# Fitting a nanobody to a DUF4440 protein

The target is a bacterial DUF4440 domain-containing protein. Its site spans a helix and neighbouring strands and loops.

Target sequence: MENAAILATIETMTDAFAAGDVDTILATYETGATVVAAPGVPVSGDAALRAMFQQFIAQGVTFTYGAHDVVMAGDVALHLMKWTAPTPEGDATALSVAVLRKQSDGSWKMVIDQPFGDAVMQAEAAE

Starting nanobody: EVQLVESGGGLVQPGGSLRLSCAASGRTLSDYPSGWYRQAPGKGRELVAGIFSSGVPFGYADSVKGRFTISRDNAKNTLYLQMNSLRPEDTAVYYCAFYLNLGLAGPDSKYNYWGQGTLVTVSS

All structures and outcomes here are computed, not measured. Numbering is sequential along each chain, with no antibody scheme. Each trial changes the parent, meaning the best binder so far.

## The CDR2 and CDR3 contacts

Trial 1. Binder F52 lies against target V43, A48, A51, M52 and Q55. Would F52T be preferred over the parent?

Result: No, the parent is predicted to bind far better. The variant cannot be placed reliably, perhaps because threonine is too small to cover this largely nonpolar patch.

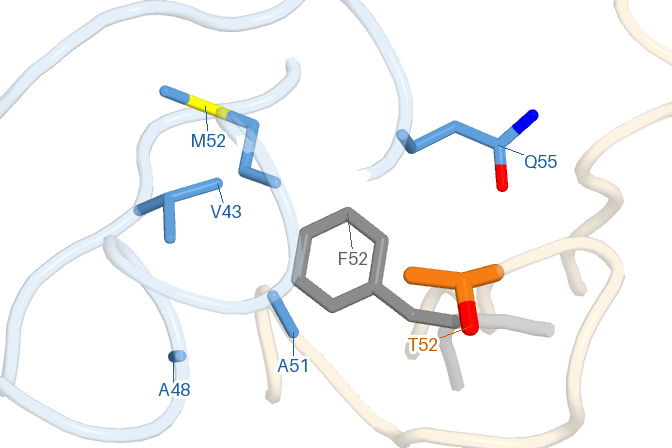
F52T, with the old side chain gray, the new one orange, and target V43, A48, A51, M52 and Q55 blue. In every panel, a dashed line is a polar contact in that particular model; the text counts only contacts that most of the models share.

Trial 2. Binder S53 makes backbone and side-chain hydrogen bonds with target Q55. What is the binding outcome of S53R?

Result: A large predicted reduction. No dependable pose emerges, and arginine may be too bulky for so close an approach.

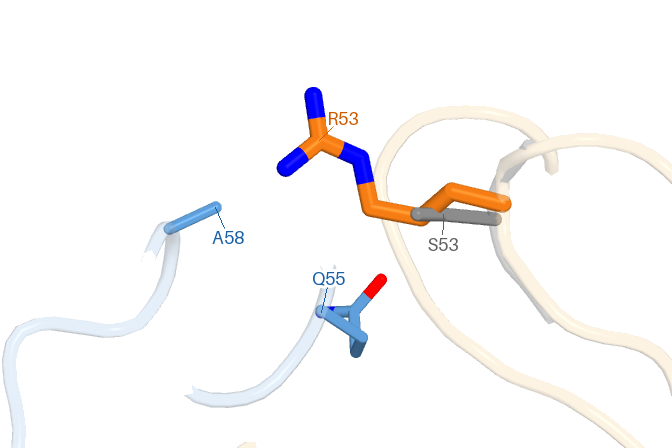
S53R beside target Q55 and A58.

Trial 3. Binder L102 contacts target A37 and F56. Should we expect L102Y to improve the binder?

Result: No, expect a steep decline. Tyrosine keeps target F56 but loses A37, while binder N101 gains target P88. A rigid ring probably fits less well than leucine's branched chain.

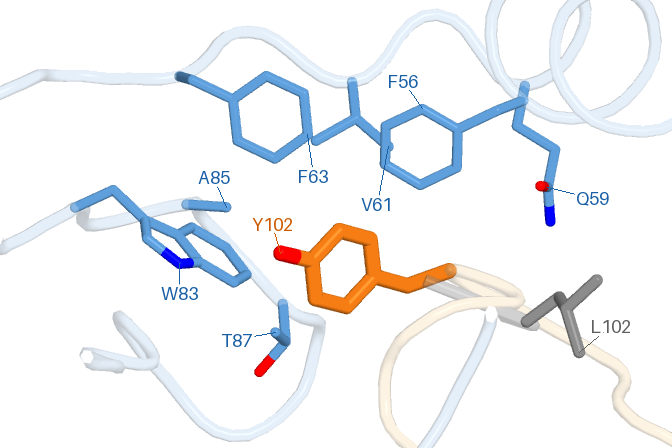
L102Y near target F56, Q59 and W83, with the parent laid onto the variant's pose.

Trial 4. Binder F52 covers the target helix, while binder P107 only grazes target P39. Should F52R/P107D be prioritized?

Result: No, predicted binding falls sharply. The pose becomes uncertain. Charge on the nonpolar helix face is a plausible cause, but neither replacement is tested alone.

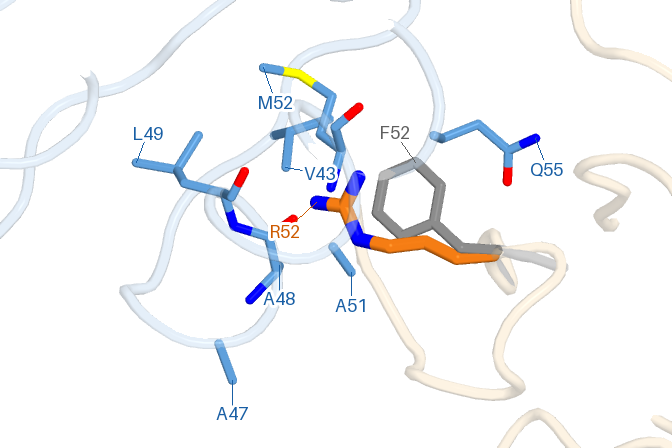
F52R laid onto the parent's pose, near target A48, A51, M52 and Q55.

## The start of CDR3 and the helix face

Trial 5. Binder L100 has no steady target contact, and N101 brushes target Q59 and P86. Does binding rise after L100R/N101M?

Result: Yes, predicted binding rises, and both replacements carry forward. M101 rests on target P88, while R100 has no steady partner. Binder D31 gains a backbone hydrogen bond to target Q55, which binder L102 now touches too. At target E89, binder Y111 gains a hydrogen bond and binder K110 loses its packing. This trial cannot divide the credit.

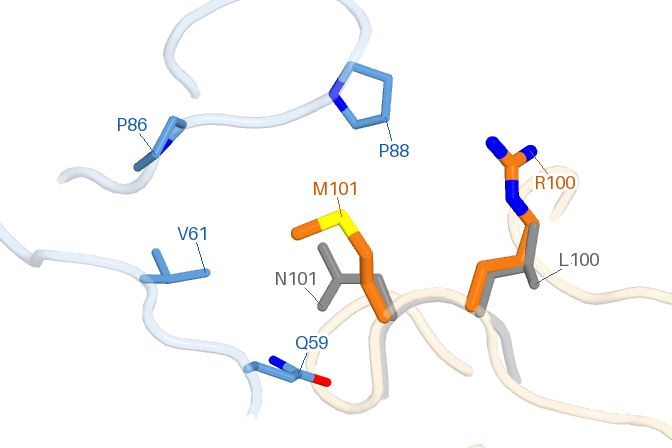
L100R/N101M with target Q59, V61, P86 and P88.

Trial 6. Binder M101 rests on target P88. Does reverting it, M101N, favor or disfavor complex formation?

Result: Formation is predicted to be disfavored. Asparagine only skims target Q59 and V61; binder F52 loses target V43, and binder L102 loses its packing on target Q55. Methionine therefore contributes, probably by offering proline a nonpolar surface.

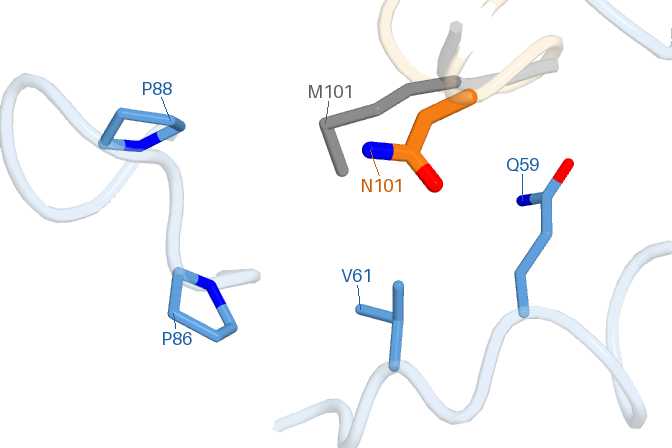
M101N with target Q59, V61, P86 and P88.

Trial 7. Binder S53 hydrogen-bonds to target Q55, and binder R100 lacks a steady contact. Would S53A/R100L be preferred?

Result: No, the parent is predicted to bind better. Alanine keeps only the backbone bond. Binder D31, M101 and L104 lose target Q55, P88 and T87, respectively. The missing hydroxyl may matter, though R100L could also contribute.

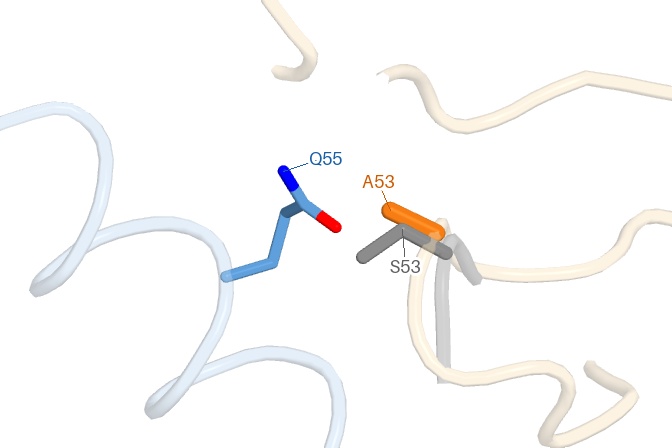
S53A beside target Q55.

Trial 8. Binder G59 grazes target P42. Binder L102 contacts target A37, Q55 and F56, with a backbone hydrogen bond to Q59. What is the outcome of G59Q/L102F?

Result: A large reduction in predicted binding. The pose shifts, F102 loses target Q55, and binder F52 loses target V43 and A48. The new glutamine only brushes target G40, V41 and P42. Added bulk at either position may displace the binder.

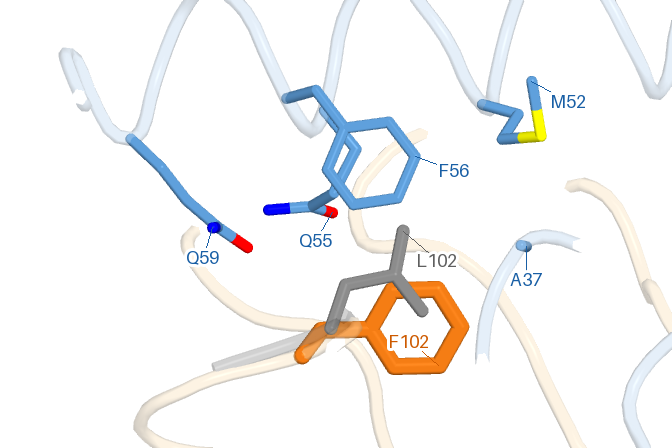
L102F among target A37, M52, Q55, F56 and Q59.

Trial 9. Binder V56 touches target A51. Should we expect improvement from V56I?

Result: No, expect no meaningful change, so valine stays. Isoleucine also reaches target A48, but that extra contact apparently adds little.

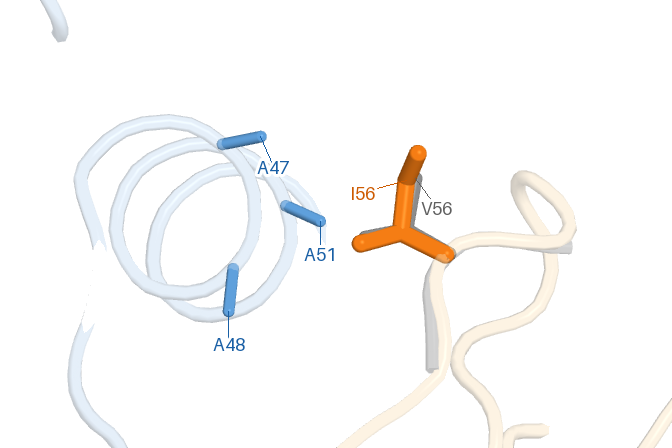
V56I beside target A47, A48 and A51.

Trial 10. Binder G59 still skims target P42, and binder L102 sits against target A37, Q55 and F56. Does G59T/L102N deserve priority?

Result: No, predicted binding drops steeply. No reliable pose is found. A polar amide probably substitutes poorly for leucine beside target F56, although G59T may share the blame.

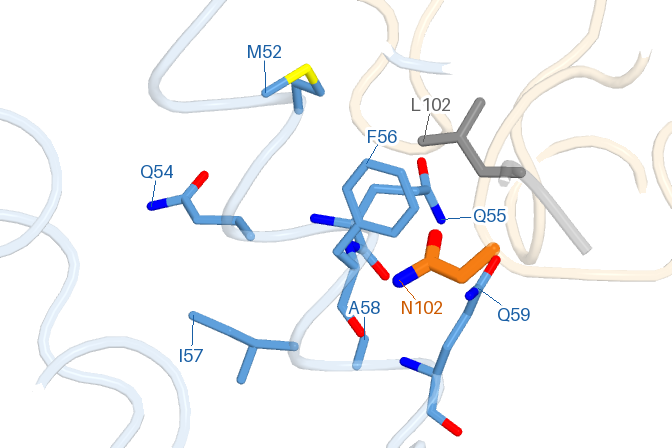
L102N laid onto the parent's pose, near target Q55, F56 and Q59.

## The middle of CDR3

Trial 11. Binder G103 makes only glancing contact with target A37, A38, P39, F56, Q59 and F116. Does binding rise after G103L?

Result: Yes, modelled binding rises, and G103L joins the parent. Leucine nestles among target F56, F63, W83 and F116, probably filling an aromatic pocket that glycine leaves empty. Binder R100 gains a backbone hydrogen bond to target Q59, and binder M101 trades target P88 for T87. Binder F52 loses target V43, and binder Y111 loses its hydrogen bond to target E89.

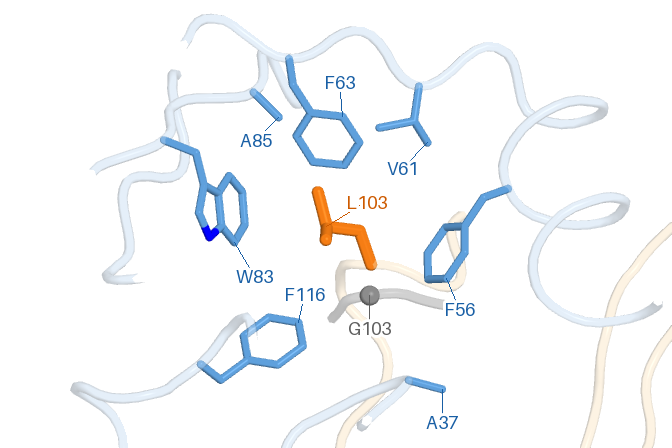
G103L among target F56, F63, W83 and F116.

Trial 12. Binder A105 scarcely reaches target A38 and P39. Is complex formation favored or disfavored by A105M?

Result: It is predicted to be favored, and A105M is kept. Methionine settles against target A38, and binder M101 regains target P88. The longer side chain likely buries nonpolar surface beyond alanine's reach.

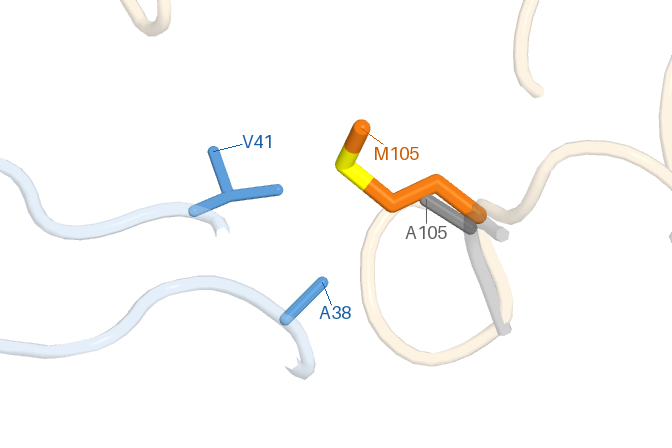
A105M beside target A38 and V41.

Trial 13. Binder L102 contacts target Q55, F56 and Q59, while binder L104 leans on target T87. Would L102G/L104P be preferred?

Result: No, the parent is expected to bind better. In a shifted pose, G102 hydrogen-bonds backbone to backbone with target A37, and P104 meets target W83, A85, T87 and A92. Binder M101 gains target A37, F56 and Q59. However, binder P33 and Y99 lose target Q59, and binder V56 loses target A48. The new contacts apparently fail to repay the lost ones.

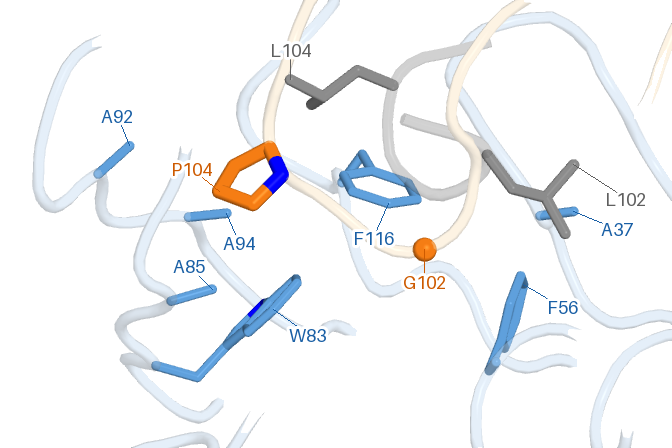
L102G/L104P near target A37, F56, W83 and A92, with the parent laid onto the variant's pose.

## Across the target's loops and helix

Trial 14. Binder K110 lies against target E89 and forms a salt bridge with it. What is the outcome of K110R?

Result: A large predicted loss of binding. Arginine keeps the salt bridge without the packing; binder P33 loses target Q59, and binder L104 loses target T87. Shape seems to matter as well as charge.

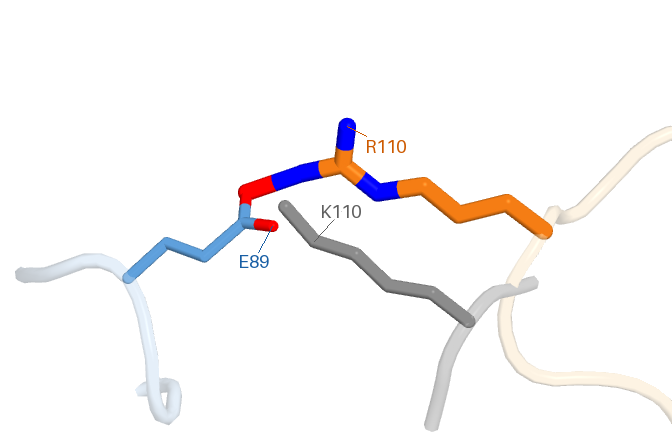
K110R beside target E89.

Trial 15. Binder L103 sits among target F56, F63, W83 and F116. Should we expect L103F to improve the binder?

Result: No, expect about the same binding, so leucine remains. Phenylalanine exchanges target F63 for V61 and A85, and binder M105 gains target V41. The pocket appears to accept either hydrophobic side chain.

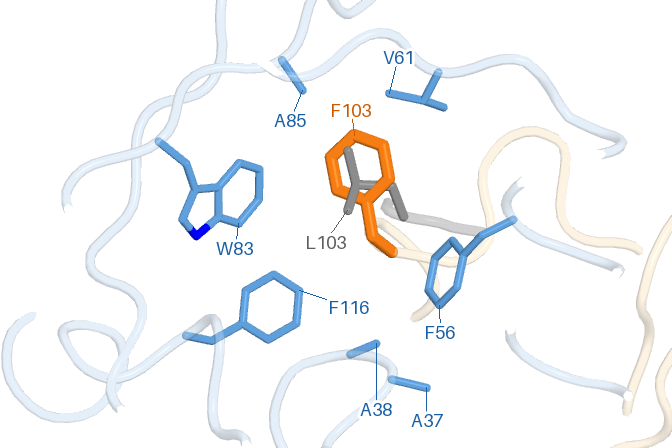
L103F among target F56, V61, W83, A85 and F116.

Trial 16. Binder P33, in CDR1, rests against target Q55 and Q59. Should P33N be prioritized?

Result: No, predicted binding falls a long way. Asparagine hydrogen-bonds to target Q55, but binder D31 and S53 lose their backbone bonds to it, as does binder Y99 to target Q59. Binder F52 gains target A48, and binder M105 gains target V41. Proline may hold the target glutamines in place for those bonds.

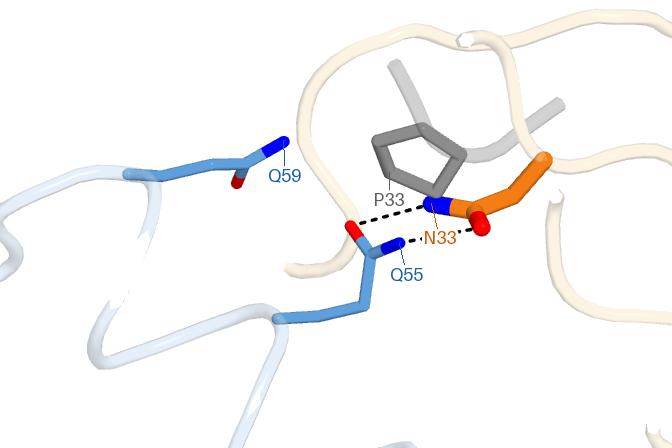
P33N beside target Q55 and Q59.

Trial 17. Binder L104 touches target T87. Does binding rise after L104F?

Result: No, predicted binding stays flat, and the parent stands. The ring adds target A92, suggesting room for bulk but little reward.

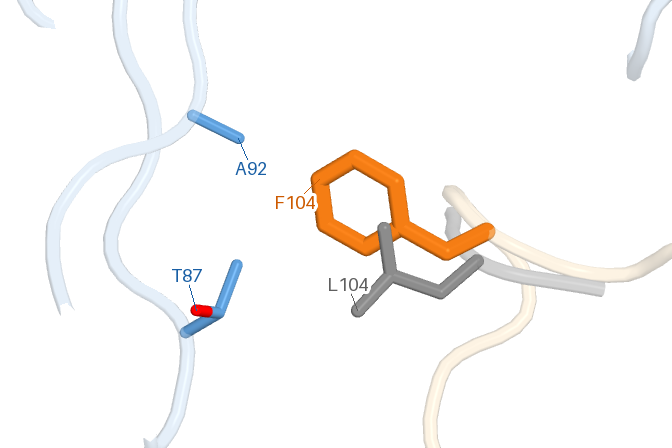
L104F beside target T87 and A92.

Trial 18. Binder F52 now covers target A51, M52 and Q55. Does F52M favor or disfavor complex formation?

Result: The prediction strongly disfavors it. Methionine touches the same residues, so the contacts do not explain the loss. The ring's broad, rigid face may be what matters.

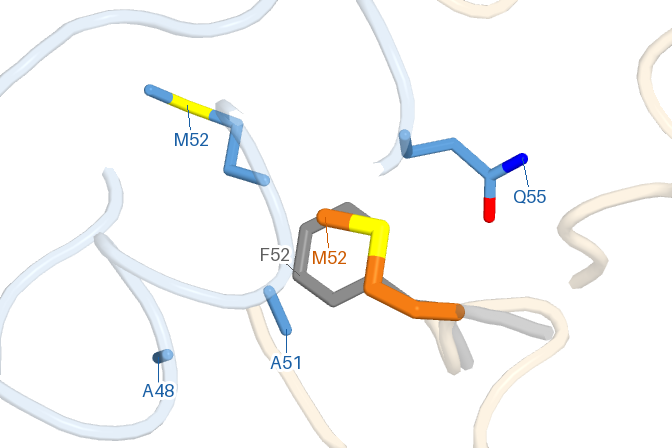
F52M with target A48, A51, M52 and Q55.

## The whole interface

The best design carries L100R/N101M/G103L/A105M. It is predicted to bind far better than the start, with a confidently modelled interface.

Final sequence: EVQLVESGGGLVQPGGSLRLSCAASGRTLSDYPSGWYRQAPGKGRELVAGIFSSGVPFGYADSVKGRFTISRDNAKNTLYLQMNSLRPEDTAVYYCAFYRMLLLMGPDSKYNYWGQGTLVTVSS

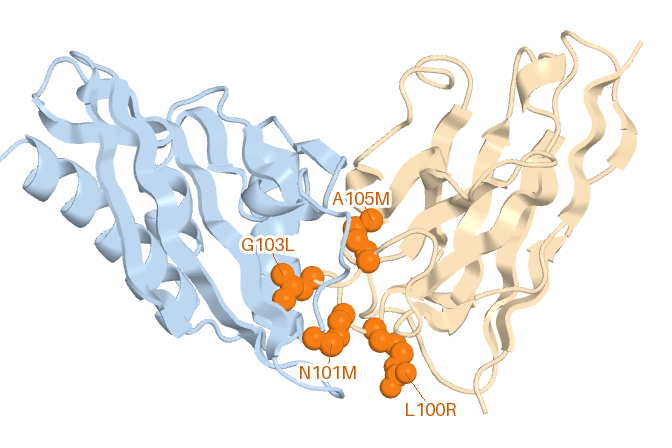
The final complex, with the target pale blue, the binder pale orange, and side chains that differ from the start as orange spheres.

Along the target helix, the predictions favor a binder with aromatic F52, small polar S53, rigid P33 and aliphatic L102, supported by backbone hydrogen bonds to target Q55 and Q59. In the binder's CDR3, they favor leucine or phenylalanine at 103 for the target's aromatic pocket, methionines at 101 and 105 against target P88 and A38, and lysine at 110 against target E89. The separate value of binder R100 remains unresolved.

Extra hydrophobic bulk at binder positions 56 and 104 is tolerated without predicted gain. The predictions argue against removing the ring at 52, or introducing arginine at 53 or 110, asparagine at 33 or tyrosine at 102. The other replacements at 102 also fare poorly, though each comes paired with a second change.